Scientist: The target is a putative endonuclease with a URI domain, from Bacteroidota, and the binder is a nanobody.

The target sequence, possibly one domain of the protein, is MFRPHYIYILRSQQDGTYYKGYTENYLRRLAEHNNGKSEFTSGKIPWELIYVEELPDIRSALIREKKLKKCKKEYFEWLVLQSSNVLNGNS

The starting nanobody is QVQLQESGGGLVQPGGSLRLSCAASGSVPSLTTVGWYRQAPGKQREPVAISYSDGAAVYAEPVKGRFTISRDNAQNKVYLQMNSLKPEDTAVYYCWLFDNYRLAQSWGQGTQVTVSS

Structure prediction before any mutation:
Amino acid sequence: MFRPHYIYILRSQQDGTYYKGYTENYLRRLAEHNNGKSEFTSGKIPWELIYVEELPDIRSALIREKKLKKCKKEYFEWLVLQSSNVLNGNS
Amino acid sequence: QVQLQESGGGLVQPGGSLRLSCAASGSVPSLTTVGWYRQAPGKQREPVAISYSDGAAVYAEPVKGRFTISRDNAQNKVYLQMNSLKPEDTAVYYCWLFDNYRLAQSWGQGTQVTVSS
């Protein structure tokens, strides 16, 4: 059974802080963050969903997530504009 | 439901300027990401500029320093100031809005920008 594997990036409206995560459902996950249901992000709501990338399996998604947590903001500013961002299409 | 309508496109000479406007109407949400995309003949639609709800912006490399996105949240308008226009900027420009609460996006119908001597 195929299940989608997403990594995603949120940007806090309060201070521009980036949050990087993994999910199988990024729309539900954004709603959870903005309803204060995640301890790590509840202090800086609201959050904007700025990047979503689909990976073929959970292993590759977790590797990608770990890499994103080491990246600087200049990379994210470039990344959000790339074709890998699901939000840039009619998807 | 949010409806988007672009205006301000046209024919301009290289080196010229245009200002695109996008009016958002309907139930415009309070937490939006907005932007401008463009599609040149024979190419895929690509992001040009994205503005977050606090006014911070990111720009595609070919337009950095020449284009400026701005927003007027009180009037529900989004703008793209395009300076130092080049023939490569010729495209249909689309306004885009993402509602971060309803988790939905909206697109305008597009406005043609043509840069030709």
């Amino acid at each position: 059974m195929f299940r989608p594997h997403y990594i995603y990036i949120l940007r806090s409206q309060q201070d521009g802080t980036y949050y990087k995560g993994y999910t199988e459902n990024y729309l539900r996950r954004l709603a959870e963050h903005n309803n204060g249901k995640s301890e790590f992000t509840s202090g800086k709501i609201p959050w904007e969903l700025i990047y979503v990338e689909e990976l073929p399996d959970i292993r590759s998604a977790l590797i990608r997530e770990k890499k994103l947590k080491k990246c600087k903001k200049e990379y994210f500013e470039w990344l959000v504009l790339q074709s890998s961002n699901v939000l840039n299409g009619n998807s | 439901q949010v409806q988007l309508q672009e205006s301000g496109g046209g024919l301009v000479q290289p080196g010229g300027s245009l200002r695109l406007s996008c009016a958002a109407s309907g139930s415009v949400p309070s937490l939006t990401t907005v932007g401008w995309y463009r599609q040149a003949p024979g190419k895929q639609r690509e992001p040009v500029a994205i503005s977050y709800s606090d006014g911070a912006a990111v720009y595609a490399e070919p337009v950095k320093g020449r284009f400026t996105i701005s927003r007027d949240n009180a009037q529900n308008k989004v703008y793209l100031q395009m300076n130092s226009l080049k023939p490569e900027d010729t495209a249909v420009y689309y306004c885009w809005l993402f509602d971060n609460y309803r988790l939905a996006q909206s697109w305008g119908q597009g406005t043609q920008v043509t840069v030709s001597s």

Where is the site?

Colleague: Numbering each chain sequentially, it includes the target's Leu27, Leu30, Glu77, Leu81, Leu87 and Asn88 in helices, Arg11, Glu48, Leu49 and Ile50 in strands, and Gln13 and Pro46 in loops. The structures and binding effects may be plausible, but all are computed rather than measured. Each mutant is compared with the baseline, the best design so far.

Scientist: What does serine 53 to proline do in the nanobody's CDR2?

Colleague: Ser53 hydrogen-bonds to the target's Gln13 and Glu48, also engaging Glu48 through its backbone. The mutant is predicted to bind far more weakly, and no reliable pose emerges. Proline has neither a hydroxyl nor a backbone NH, so it probably cannot sustain those bonds.

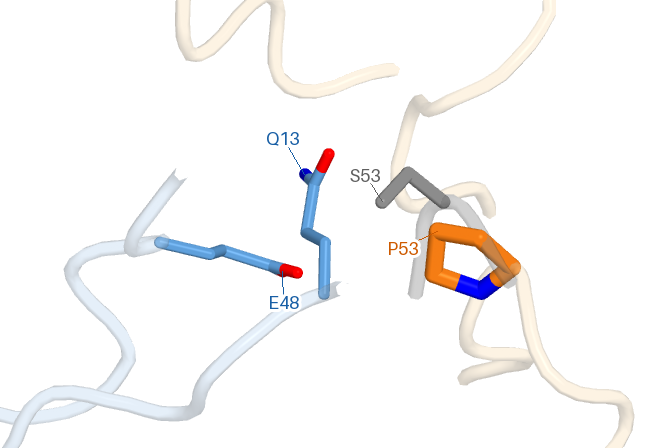
Serine 53 to proline beside Gln13 and Glu48, with the old side chain gray, the new one orange and target residues blue. Only one of the repeated predictions is pictured each time, with dashes for its possible hydrogen bonds; the text goes by what most predictions agree on, which may be fewer bonds.

Scientist: And threonine 32 to serine with tyrosine 52 to glutamate?

Colleague: Thr32 in CDR1 only grazes the target's Glu48, while Tyr52 in CDR2 rests against Arg11, Glu48 and Ile50. Together the mutations are predicted to make binding much weaker. The pose is uncertain. Trading a ring for a negative charge near Glu48 is a likely cause, though the serine may contribute.

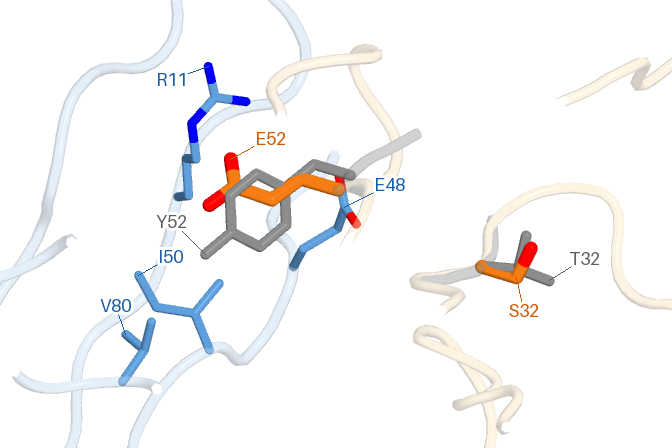
Tyrosine 52 to glutamate and threonine 32 to serine, overlaid on the baseline pose near target Arg11, Glu48 and Ile50.

Scientist: What about leucine 31 to tyrosine in CDR1?

Colleague: Leu31 sits against the target's Pro46 and Glu48. With tyrosine, the nanobody is predicted to bind more weakly. The ring lies against Gln13 instead. Some framework contacts appear, but in CDR3, Asn100 loses its hydrogen bond to the backbone of target Leu49, and Leu103 leaves target Leu30. Leucine seems to fit this spot better.

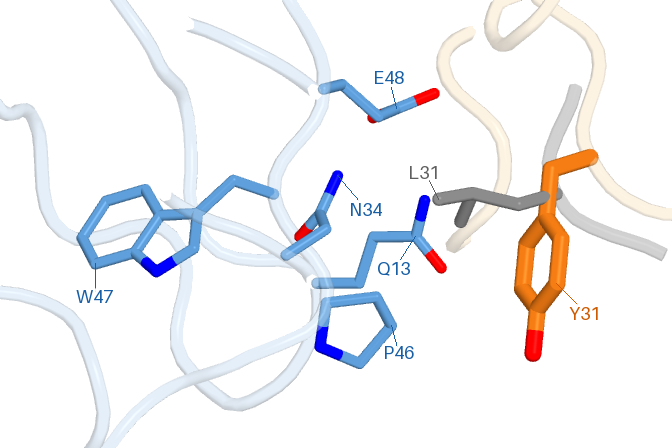
Leucine 31 to tyrosine, with target Gln13, Pro46 and Glu48.

Scientist: How does leucine 103 to tyrosine fare?

Colleague: Leu103 covers the target's Leu27 and Leu30. This mutant is predicted to bind about as tightly as the baseline, so leucine stays. Tyrosine keeps those contacts and reaches Ala31, suggesting that this hydrophobic patch has room for a ring but gains little from it.

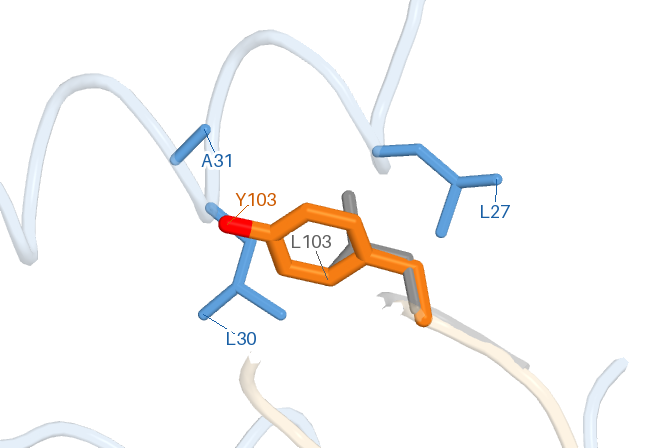
Leucine 103 to tyrosine, with target Leu27, Leu30 and Ala31.

Scientist: Suppose we combine tyrosine 52 to methionine with tyrosine 101 to phenylalanine.

Colleague: Tyr52 has its contacts with the target's Arg11, Glu48 and Ile50, and Tyr101 in CDR3 brushes Asn34 and Pro46. The pair is predicted to bind more weakly. Met52 keeps the same partners, Phe101 has no lasting contact, and the nanobody's Leu31 slips off Glu48. Methionine may be an imperfect substitute for a flat ring, but the two effects cannot be separated.

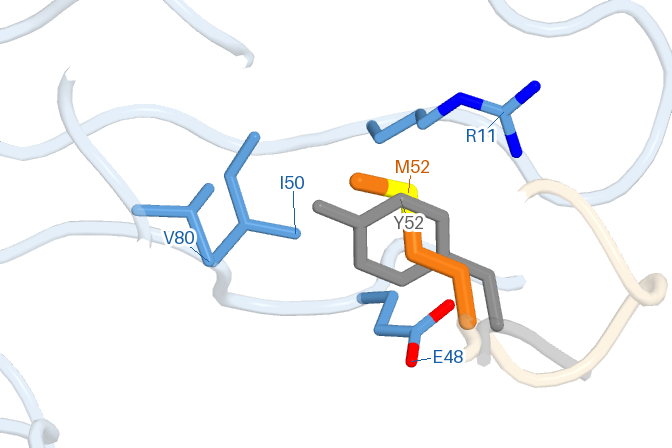
Tyrosine 52 to methionine, with target Arg11, Glu48, Ile50 and Val80.

Scientist: What about tyrosine 52 to glutamine with aspartate 54 to tyrosine?

Colleague: Both original residues meet the target's Arg11, Tyr52 by packing and Asp54 through a salt bridge. Predicted binding is far weaker, and the nanobody finds no dependable placement. Removing the ring and the charge together probably leaves Arg11 poorly matched, although either mutation might suffice.

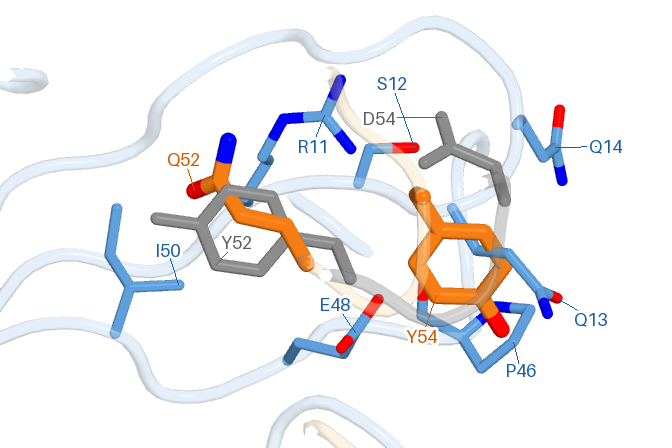
Tyrosine 52 to glutamine and aspartate 54 to tyrosine, overlaid on the baseline pose near target Arg11, Gln13, Glu48 and Ile50.

Scientist: And leucine 31 to glutamine?

Colleague: This replaces the side chain lying on the target's Pro46 and Glu48, and the mutant is predicted to bind more weakly. Gln31 hydrogen-bonds to target Gln13 instead, and the same CDR3 contacts vanish as with tyrosine. Both replacements abandon Pro46, so leucine's nonpolar packing there may help seat the neighboring loop.

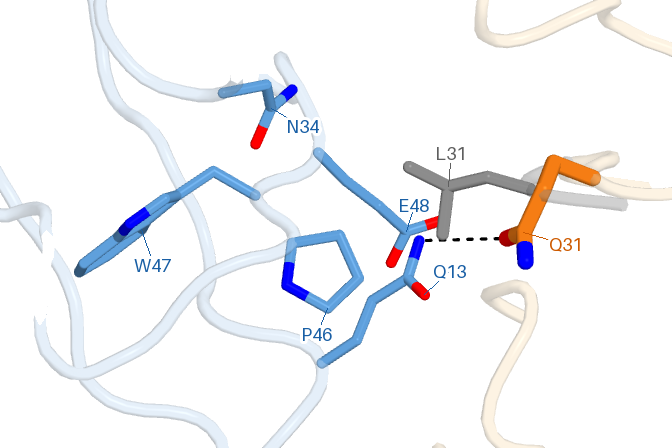
Leucine 31 to glutamine, with target Gln13, Pro46 and Glu48.

Scientist: What happens with tyrosine 52 to lysine and tyrosine 101 to arginine?

Colleague: Tyr52 is packed against the target, including Arg11, whereas Tyr101 hardly meets Asn34 and Pro46. The prediction is for much weaker binding, with no trustworthy pose. Lysine might pair with target Glu48, but it also brings positive charge near Arg11 and removes the ring. The arginine's share is unknown.

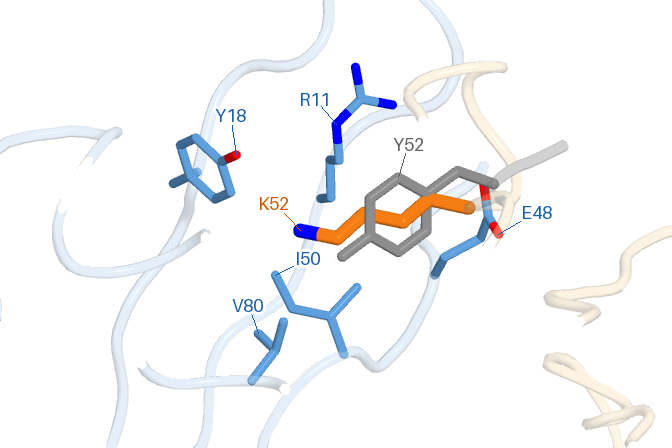
Tyrosine 52 to lysine, overlaid on the baseline pose near target Arg11, Glu48 and Ile50.

Scientist: And tyrosine 52 to arginine by itself?

Colleague: Only the ring against the target's Arg11, Glu48 and Ile50 is replaced. This mutant is predicted to bind far more weakly. Its pose is unresolved, but position 52 is now isolated as important. Since mutants with positive, negative and neutral polar residues here all fare badly, lost packing is a likelier common cause than any one charge.

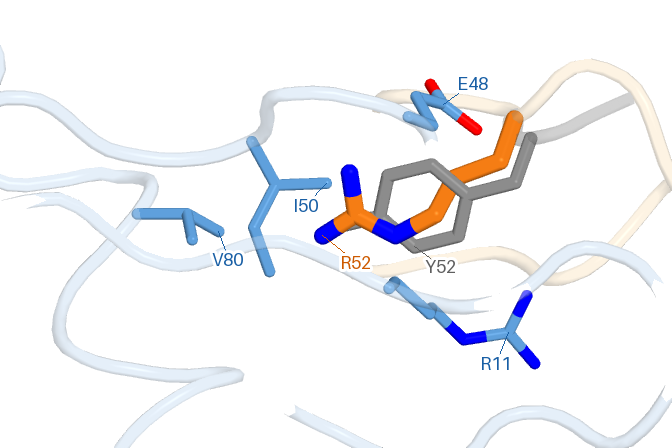
Tyrosine 52 to arginine, with target Arg11, Glu48, Ile50 and Val80.

Scientist: How about tyrosine 52 to aspartate with leucine 103 to isoleucine?

Colleague: These occupy separate patches, Tyr52 by the target's Ile50 and Leu103 on its Leu27 and Leu30. The combination is predicted to bind much more weakly, without a credible pose. A short, charged residue at 52 fits the earlier pattern, so this says little about isoleucine.

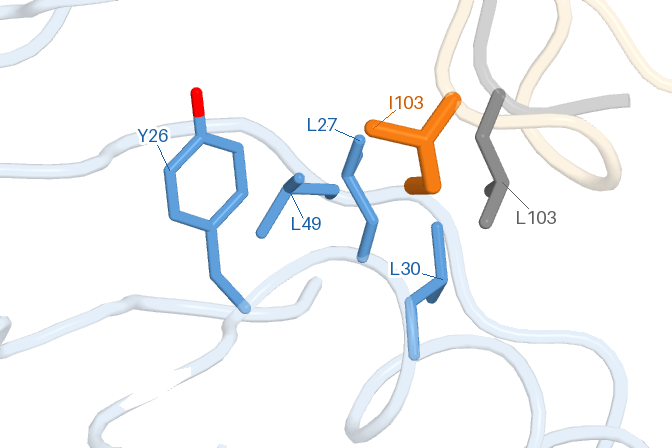
Leucine 103 to isoleucine, overlaid on the baseline pose near target Tyr26, Leu27, Leu30 and Leu49.

Scientist: What do asparagine 100 to methionine and arginine 102 to leucine do in CDR3?

Colleague: Asn100 touches the target's Glu48 and hydrogen-bonds to the Leu49 backbone, while Arg102 has no stable partner. This mutant is predicted to bind more tightly and becomes the baseline. Met100 gives up the hydrogen bond but nestles against Leu30, Glu48 and Leu49, and Leu102 makes no lasting contact. The framework's Tyr37 also gains a bond to the backbone of target Gly89. Covering the leucines with a flexible, nonpolar side chain plausibly helps, though neither mutation is isolated.

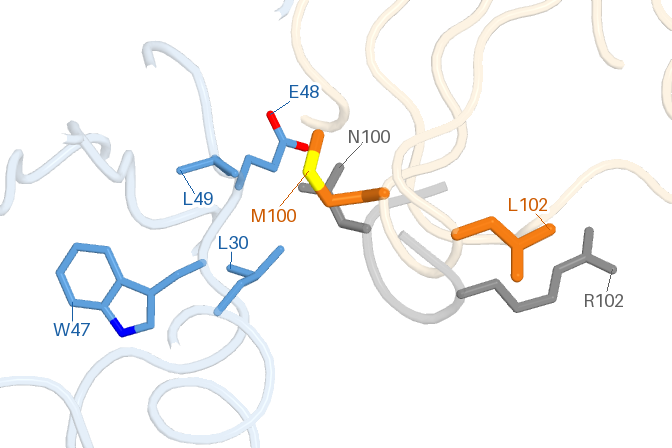
Asparagine 100 to methionine and arginine 102 to leucine, with target Leu30, Glu48 and Leu49.

Scientist: From there, what about alanine 56 to tyrosine with tryptophan 96 to threonine?

Colleague: Ala56 in CDR2 skims the target's Arg11, and Trp96 in CDR3 lightly touches Leu87 and Gly89. Binding is predicted to be weaker. Tyr56 lies against Arg11 and hydrogen-bonds to Glu77, but Thr96 has no stable contact, and the nanobody's Tyr37 loses Gly89. The tryptophan's bulk may support that side of the interface, though the tyrosine could also be at fault.

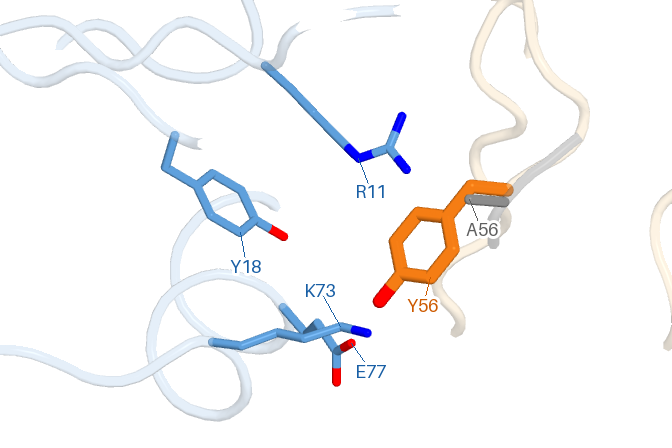
Alanine 56 to tyrosine, with target Arg11, Tyr18, Lys73 and Glu77.

Scientist: And aspartate 54 to tyrosine alone?

Colleague: Asp54 forms the salt bridge with the target's Arg11. The mutant is predicted to bind far more weakly, and its placement is unreliable. Even with Tyr52 intact, a neutral ring apparently cannot replace the negative charge.

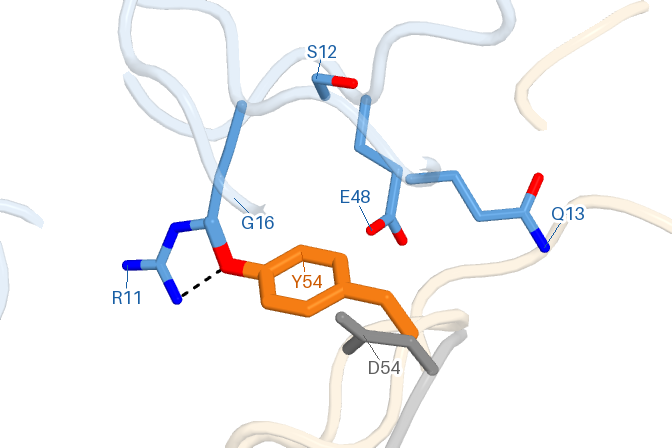
Aspartate 54 to tyrosine, with target Arg11, Gln13 and Glu48.

Scientist: What about threonine 33 to asparagine with serine 53 to glycine?

Colleague: In this baseline, Thr33 in CDR1 only grazes the target's Glu48, while Ser53 hydrogen-bonds to it and to Gln13. Much weaker binding is predicted. Asn33 holds no contact and Gly53 scarcely reaches Glu48. The nanobody's Leu31 also leaves Glu48, and Met100 leaves target Leu30. As with proline, losing serine's hydrogen bonds is a likely cause, though Asn33 may share the blame.

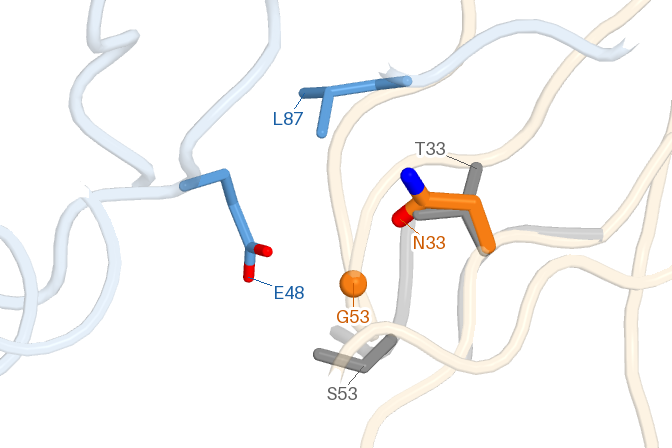
Serine 53 to glycine and threonine 33 to asparagine, with the old binder overlaid on the new pose near target Glu48 and Leu87.

Scientist: How does methionine 100 to asparagine fare with glutamine 105 to glutamate?

Colleague: Met100 rests on the target's Leu30, Glu48 and Leu49, and Gln105 in CDR3 brushes Asn88 and Gly89. This pair is predicted to bind more weakly. Asn100 regains its bond to the Leu49 backbone but gives up the packing on both leucines, and Glu105 only skims Leu87 and Ser91. That supports a role for methionine, with the caveat that a charge is added too.

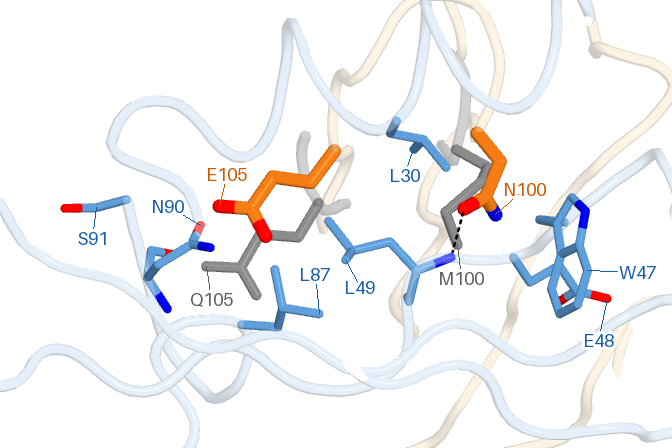
Methionine 100 to asparagine and glutamine 105 to glutamate, with target Leu30, Glu48, Leu49, Leu87 and Ser91.

Scientist: And aspartate 54 to glutamine?

Colleague: This again changes the partner of the target's Arg11. The nanobody is predicted to bind much more weakly. Gln54 lies against target Gln13 instead, and Tyr52 loses Arg11 as well. The salt bridge may therefore help position the arginine against the ring, which polarity alone seems unable to do.

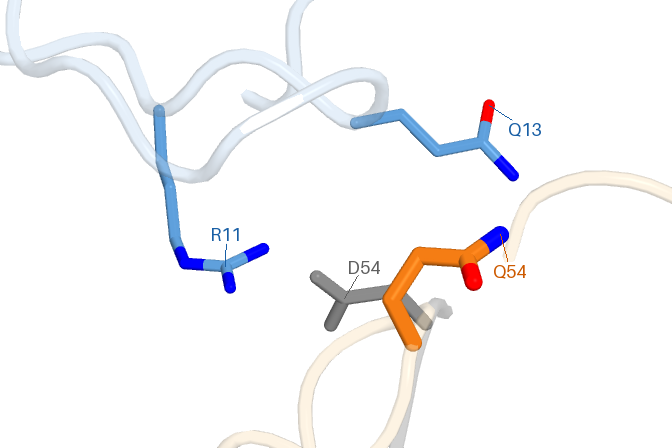
Aspartate 54 to glutamine, with target Arg11 and Gln13.

Scientist: What does valine 28 to isoleucine do?

Colleague: Val28 in CDR1 has no lasting contact with the target. The mutant is predicted to bind more tightly and becomes the baseline. Ile28 also stays clear, so its own contacts don't explain the gain. Nearby, the Ser30 backbone now hydrogen-bonds to target Gln13, which Leu31 also reaches, while Tyr37 trades target Gly89 for packing on Asn88. The larger side chain may subtly reshape CDR1.

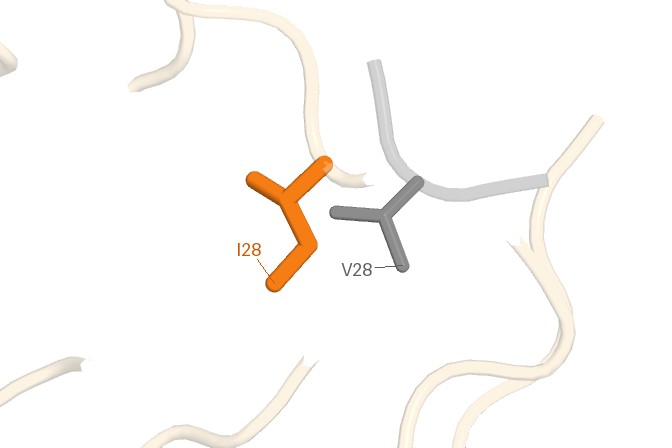
Valine 28 to isoleucine, with no target residue close enough to be drawn.

Scientist: Which design is best overall?

Colleague: The one combining valine 28 to isoleucine, asparagine 100 to methionine and arginine 102 to leucine. It is predicted to bind far more tightly than the starting nanobody, with a confidently modelled interface.

Its sequence is QVQLQESGGGLVQPGGSLRLSCAASGSIPSLTTVGWYRQAPGKQREPVAISYSDGAAVYAEPVKGRFTISRDNAQNKVYLQMNSLKPEDTAVYYCWLFDMYLLAQSWGQGTQVTVSS

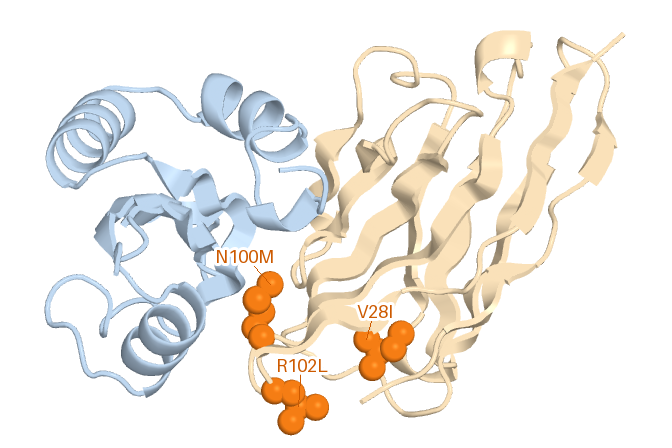
The final complex, with the target pale blue, the nanobody pale orange and side chains that differ from the start as orange spheres.

Scientist: So what does this target want from a binder?

Colleague: The predictions favor a CDR2 closely matched to the target's Arg11, Gln13, Glu48 and Ile50, with tyrosine at 52 for packing, serine at 53 for hydrogen bonds and aspartate at 54 for the salt bridge. In CDR1, they favor leucine at 31 against target Pro46, and isoleucine at 28 away from the interface. In CDR3, they favor nonpolar cover for the target's Leu27, Leu30 and Leu49, with methionine at 100, accompanied by Leu102, and leucine or tyrosine at 103. The nanobody's Tyr37, Pro47, Val58 and Phe98 add contacts but remain untested.

They argue against charged or small polar residues at 52, removing the hydroxyl at 53, neutralizing 54, and trading nonpolar packing at 31 or 100 for a hydrogen bond.